User: A tryptophan, the only one in the target, lies in a strand at the site I want to understand. The target is a GerMN domain-containing protein from Streptomycetaceae, possibly just one domain of it.

Target sequence: MLSLVLSPEGTIVTTAQDQTAEPSAQVAVTLDGCAKEDARAVLTALSTSFPSDRSADDLPDDDETGRPTIWTATYDVSQTLALPGPARLSEPVTVTAQGGYRAVDRLRESLAEAFAVRVVGTAAGDQEQEAQLRLDNQ

Starting minibinder, 73 residues: NSEYPELRRAERQMRRFKGEPPPPGGSKYNFTLEKVEELIKFYEEGREYYEPISYKRAMKILYFFRDLLKKQQ

Backbone model:
């Protein structure tokens, strides 16, 4: 559902994150090859800090009938809303983050509040990077 | 195309899964209808690996750009 909000300068703003975030403040996240419970933990931590194109009701849950290995979300990292507390993973998780260099750094810093985080790969572009982050328990 | 970061990100994901280098950066890369249709095929073939919500969101973006590019023909 899209909501339109008129800002003071007359700009139309929507509440759907996939249509309103600036490219420099948007980070696309992919989790591949982890358990659903671990995906939920990582996505919950990110949703604590940043508005997402997933609603709170869309976090991975127990009602899934399949066994997916890939989860995606997009976050607006222009402002950090809160810092997540430490969370637990059953196994290490690799997060692929795509976005502006400062945006990816902000996302990594937030994850570092909940997990031990190290960068295990990067692919650079002119205005965006792709970073592979390995997440472990602190 | 540098004007469509969502397409660039989808292209990077496809190339990463294929073990290919990422697309050129900046304004040097131009998305065609053929490329978007290639991305759609990639995601459809991998549908079973995606969480349903994640798949639905990716396909919404790809179908939007496919339709947009068809109108620019």
């Amino acid at each position: 559902m899209l909501s339109l909000v008129l800002s003071p300068e007359g700009t139309i703003v929507t509440t759907a994150q996939d249509q309103t975030a600036e490219p420099s403040a948007q980070v696309a996240v992919t989790l591949d090859g982890c358990a659903k419970e671990d995906a939920r933990a990582v996505l919950t931590a990110l949703s604590t800090s940043f508005p997402s194109d997933r609603s709170a009701d869309d976090l991975p849950d127990d009602d899934e009938t399949g066994r997916p290995t890939i989860w995606t979300a997009t976050y607006d990292v222009s402002q950090t809303l809160a810092l997540p507390g430490p969370a637990r993973l059953s196994e290490p998780v690799t997060v692929t983050a795509q976005g502006g260099y400062r945006a990816v750094d902000r996302l990594r810093e937030s994850l570092a509040e909940a997990f031990a985080v190290r960068v295990v790969g990067t692919a650079a572009g002119d205005q965006e990077q792709e970073a592979q982050l390995r997440l472990d328990n602190q | 195309n540098s004007e469509y970061p969502e397409l660039r990100r989808a292209e990077r994901q496809m190339r990463r899964f294929k073990g290919e280098p990422p697309p050129p950066g900046g304004s040097k890369y131009n998305f065609t209808l053929e490329k978007v249709e290639e991305l759609i095929k990639f995601y459809e073939e991998g549908r079973e690996y995606y969480e349903p919500i994640s798949y639905k969101r990716a396909m919404k973006i790809l179908y939007f750009f496919r339709d947009l590019l068809k109108k620019q023909q």

Expert: That tryptophan is the target's W71. All structures and binding outcomes here are in silico predictions, not measurements. Every change is to the binder, and each variant is compared with the parent sequence, the best design so far.

User: What does P52R do? The proline, in binder helix 3, only grazes target E64.

Expert: Predicted binding is greatly reduced, and the model cannot place the binder reliably. So faint a contact doesn't explain this; proline may instead help shape the start of the helix.

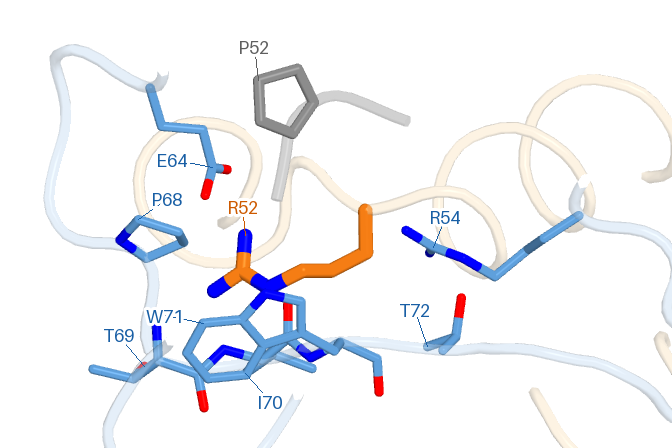
P52R overlaid on the parent pose near target R54, E64 and W71, with the old side chain gray, the new one orange and target residues blue. Only one of the repeated predictions is pictured each time, with dashes for its possible hydrogen bonds; only those that persist from model to model count as bonds in the text.

User: And Y50E? This loop tyrosine rests against target I70.

Expert: Computed binding drops sharply, with no dependable pose. A charged glutamate is probably a poor substitute for an aromatic ring against greasy isoleucine.

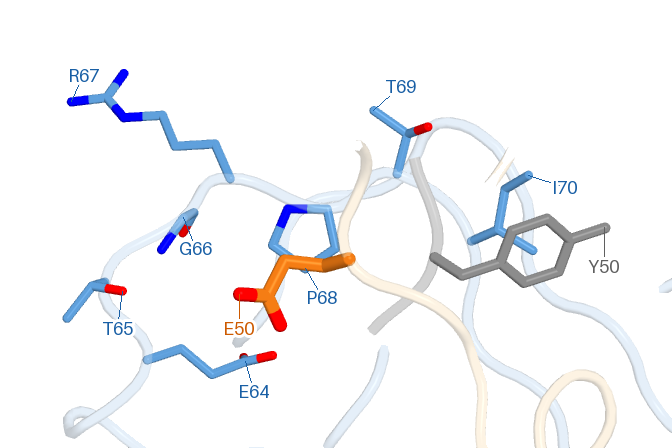
Y50E overlaid on the parent pose near target P68, T69 and I70.

User: What about R9T+G25K+Y49M? R9, in helix 1, touches target Q98 and forms a salt bridge with E128. Loop residue G25 brushes target D126. Y49, in helix 2, lies against target I70 and makes backbone hydrogen bonds with T69 and I70.

Expert: This variant underperforms in silico. M49 keeps the tyrosine's contacts and K25 meets target A124, but T9 only skims target A28, T30 and Q98. Threonine may be too short there, though no change is isolated.

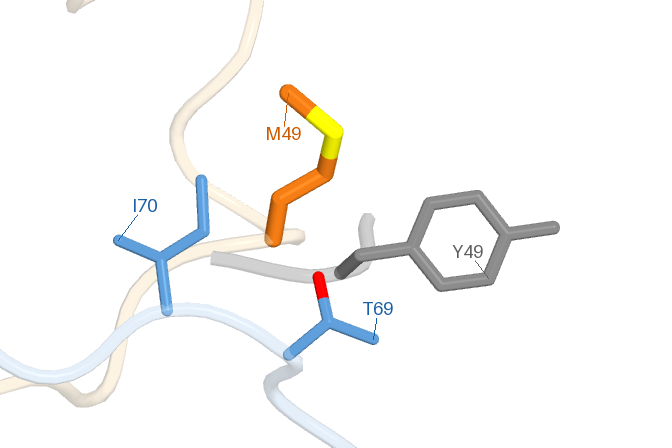
Y49M beside target T69 and I70.

User: How does G25A+P52V+S54D fare? G25 and P52 make only faint contacts, while S54, in helix 3, touches target W71 and hydrogen-bonds to R54 and T72.

Expert: The modelled interaction gets much weaker, and the pose is uncertain. Aspartate may not fit the serine's hydrogen-bond network, but losing the proline could also matter.

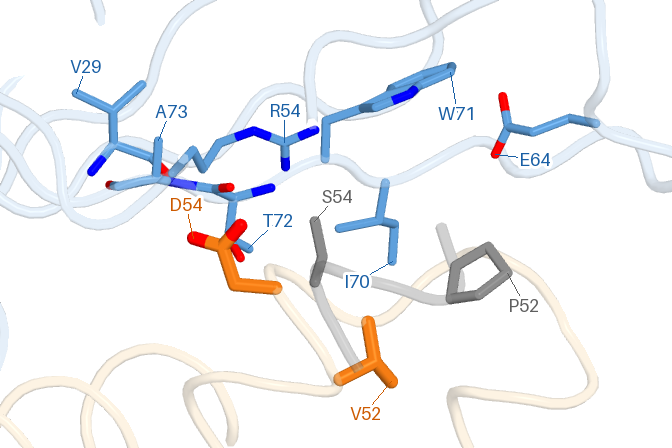
S54D and P52V overlaid on the parent pose near target R54, E64, W71 and T72.

User: And R9Q+R12I+E51Y? R9 pairs with target E128, and R12, also in helix 1, grazes target Q98, A123, A124 and E130. Loop residue E51 forms a salt bridge with target R54, touches P68 and W71, and bonds backbone to backbone with I70.

Expert: Predicted binding is far lower, with no trustworthy placement. Both salt-bridging side chains are gone, and tyrosine may crowd position 51; the effects can't be separated.

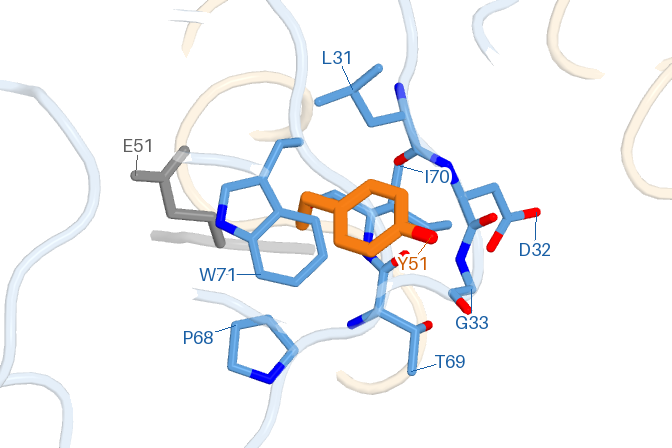
E51Y overlaid on the parent pose near target P68, I70 and W71.

User: What happens with P22K+E51R+R57K? Loop residue P22 brushes target A123, and E51 pairs with target R54. R57, in helix 3, forms a salt bridge with target D53 and hydrogen-bonds to T72.

Expert: It underperforms badly in silico and has no settled pose. Arginine at 51 could repel target R54, while lysine at 57 offers fewer hydrogen-bonding options than arginine.

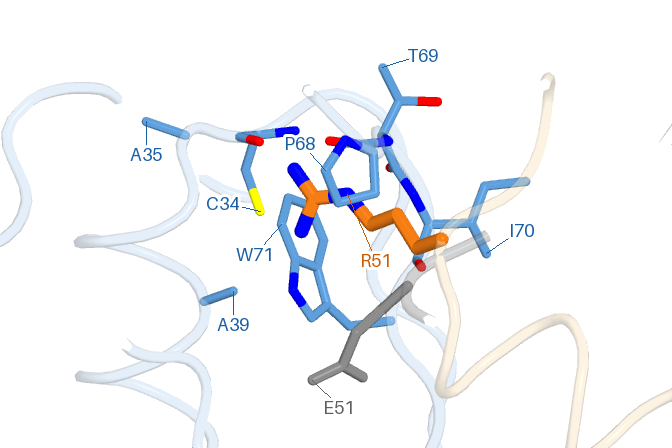
E51R overlaid on the parent pose near target P68, I70 and W71.

User: What about A10P+Q13N+F17L, all in helix 1? A10 has no consistent contact, Q13 skims target T30 and I70, and F17 leans on I70.

Expert: Computed binding goes down, and the placement is doubtful. Proline may disrupt the helix, or leucine may cover target I70 less well.

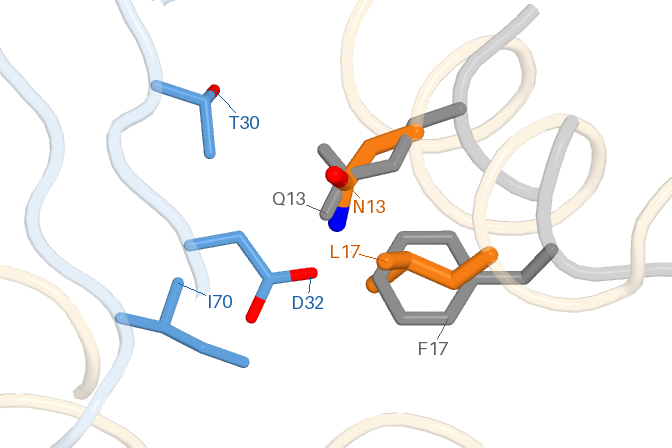
Q13N and F17L near target T30, D32 and I70.

User: And R12L+R16E+Y49M? R12 touches the target lightly, R16 in helix 1 forms a salt bridge with target E130, and Y49 sits against target I70.

Expert: The modelled interaction weakens greatly, leaving no reliable pose. Putting glutamate opposite target E130 is a plausible cause, though the other changes may contribute.

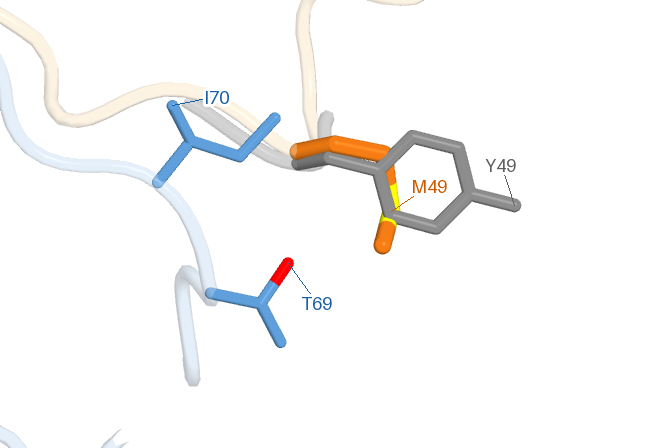
Y49M overlaid on the parent pose beside target T69 and I70.

User: How about E51W+S54T+R57G? The old side chains form polar links to target R54, T72 and D53.

Expert: Predicted binding is reduced, with the pose in doubt. Neither tryptophan nor glycine can keep a salt bridge, which probably contributes.

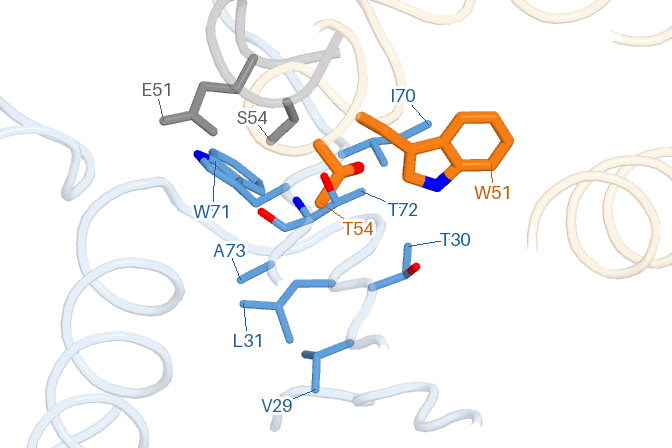
E51W and S54T near target I70, W71 and T72.

User: What does E51K do alone, replacing the partner of target R54?

Expert: Computed binding falls steeply, and no convincing pose emerges. This isolates position 51: an acid is likely favored beside target R54, consistent with the earlier variants that replace it.

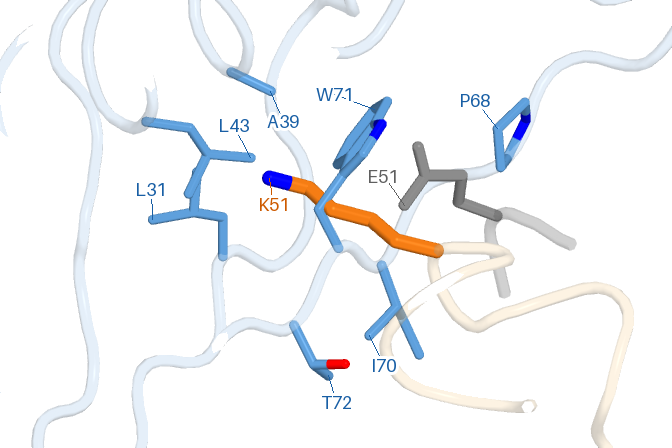
E51K overlaid on the parent pose near target P68, I70 and W71.

User: And R9F+P52G+R57E? The arginines pair with target E128 and D53, respectively, and the proline grazes target E64.

Expert: In silico, it underperforms by a wide margin and cannot be placed reliably. Glutamate could repel target D53 and glycine could loosen helix 3, while phenylalanine's part is unknown.

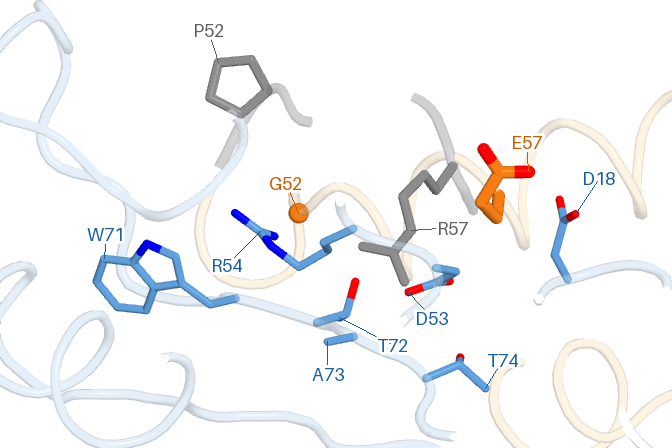
R57E and P52G overlaid on the parent pose near target D53, R54 and T72.

User: What about R12F alone? The arginine brushes target Q98, A123, A124 and E130.

Expert: Predicted binding is essentially unchanged. F12 settles against target Q98 and E130, and binder R9 gains contacts with target T30 and T72. The position seems to tolerate a ring without benefiting, so the parent sequence stays.

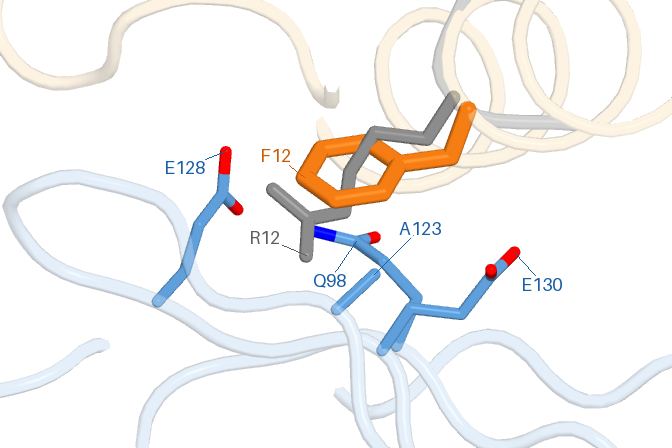
R12F near target Q98, E128 and E130, with the old binder overlaid on the new pose.

User: How does G26H+Y49T+S54L fare? Loop residue G26 makes a backbone hydrogen bond to target D126, Y49 adjoins target T69 and I70, and S54 bonds to target R54 and T72.

Expert: The modelled interaction is much weaker, and the pose is unreliable. Leucine is bulkier than serine and lacks its hydroxyl, which may matter, but any of these changes could be responsible.

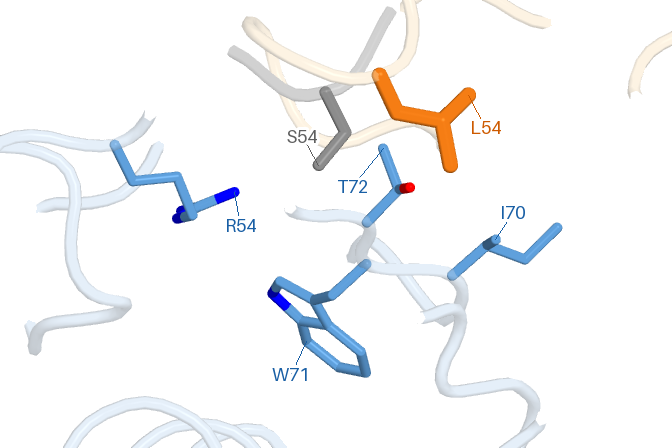
S54L near target R54, W71 and T72.

User: And R9M alone? The arginine touches target Q98 and pairs with E128.

Expert: This variant outperforms the parent sequence in silico. M9 lies across target A28, V29, T30 and Q98, and binder E6 gains a hydrogen bond to target T74, although binder S54 and R57 lose some bonding to target T72. A flexible, nonpolar side chain apparently suits this strand surface well enough to outweigh the lost salt bridge. R9M joins the parent sequence.

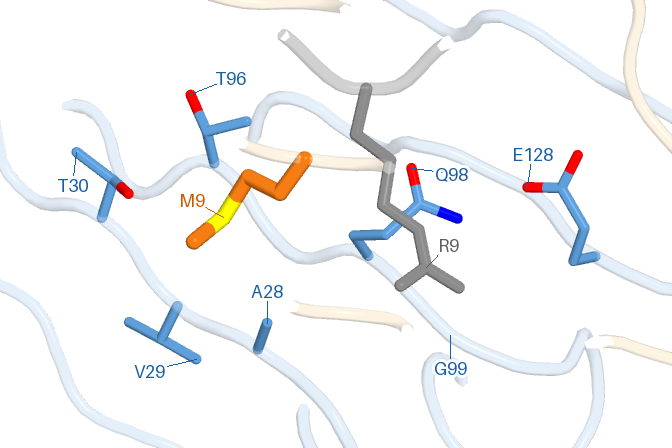
R9M near target A28, V29, T30 and Q98.

User: On that background, what does E6M+E51D+I53S do? E6, in helix 1, bonds to target T74, and E51 pairs with target R54. I53, in helix 3, rests on target R54 and D58.

Expert: Predicted binding is improved, and the pose shifts. D51 keeps the salt bridge and the contacts with target P68, I70 and W71, despite nearing acidic E64. S53 hydrogen-bonds to target D58, while M6 has no consistent partner. Binder Y4 now reaches target L2, S3 and L4, and M9 leaves target V29 and T30. Serine may suit its charged neighbors better than isoleucine, but the credit can't be divided. All three changes carry forward.

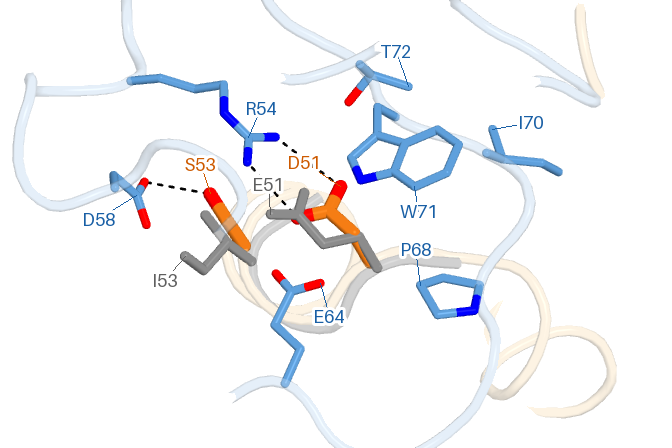
E51D and I53S near target R54, D58, E64 and W71.

User: What about R16P, where the arginine pairs with target E130?

Expert: Computed binding goes down. P16 has no steady partner, and binder Y4, P5 and K28 also lose contacts. The missing salt bridge probably matters, as it may with R16E, but proline could also distort the helix.

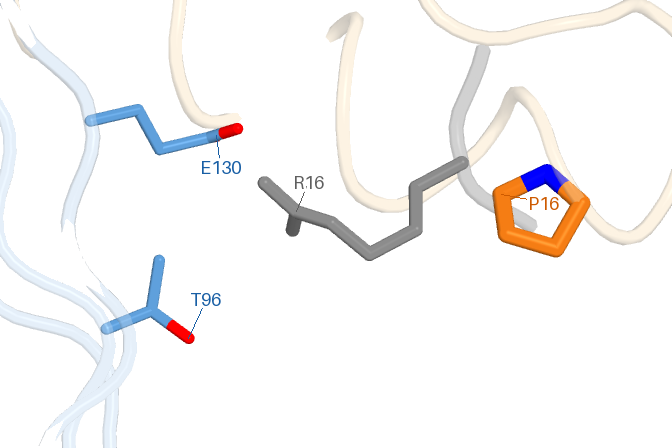
R16P near target T96 and E130.

User: And P5L+G26D+K28G? P5, in helix 1, touches target Q26. In the loop, G26 now grazes target A16, and K28 rests on target V13.

Expert: The modelled interaction gets stronger. L5 spreads over target Q26, V27, A28 and Q98. D26 hydrogen-bonds to the backbone of target D126 and Q127 and touches E128, despite the like charge of D126. G28 makes no steady contact. Binder M6 meets target T74, while Y4 loses contacts with target L2, S3 and L4. Leucine's wider coverage and the loop's hydrogen bonds could both help, and all three changes are kept.

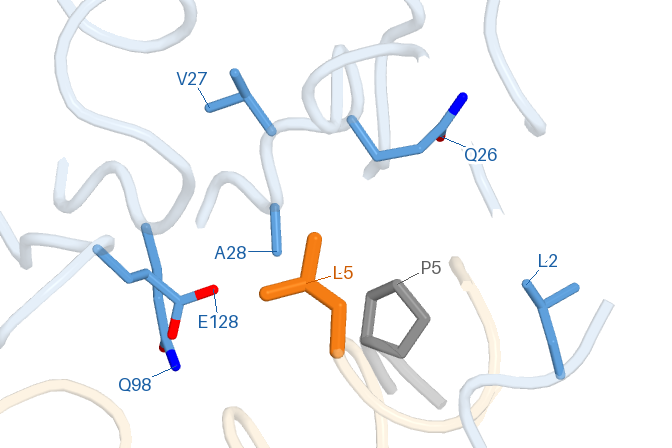
P5L near target Q26, V27, A28 and Q98.

User: Which design is best overall?

Expert: The one carrying P5L+E6M+R9M+G26D+K28G+E51D+I53S. Its predicted binding is greatly improved over the start, and the model is confident in its interface.

Final sequence: NSEYLMLRMAERQMRRFKGEPPPPGDSGYNFTLEKVEELIKFYEEGREYYDPSSYKRAMKILYFFRDLLKKQQ

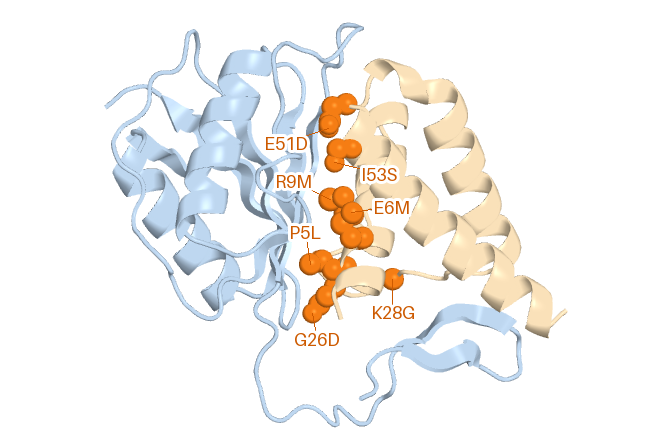
The final complex, with the target pale blue, the binder pale orange and side chains that differ from the start shown as orange spheres.

User: So what does this target want from a binder?

Expert: The predictions favor backbone pairing of binder positions 49 and 51 with target T69 and I70, an aromatic residue at 50 against I70, and an acid at 51 beside target R54 and W71. They favor keeping P52, and keeping R16 opposite target E130. Small polar side chains at 53 and 54 bond to target D58 and T72, and R57 pairs with target D53, though these positions are only changed in combinations.

On helix 1, the predictions favor methionine at 9 over target A28, with less direct support for leucine at 5 and for aspartate at loop position 26. In the final model, binder Y4, F31, F65, L68 and L69 also cover a hydrophobic patch around target L4, L6 and I12, whose contribution is untested.

The clearest things to avoid are lysine at 51, glutamate at 50, arginine at 52 and proline at 16. More tentatively, the predictions disfavor bulk at 51 or 54 and acids at 16 or 57, where they would face the target's own negative charges.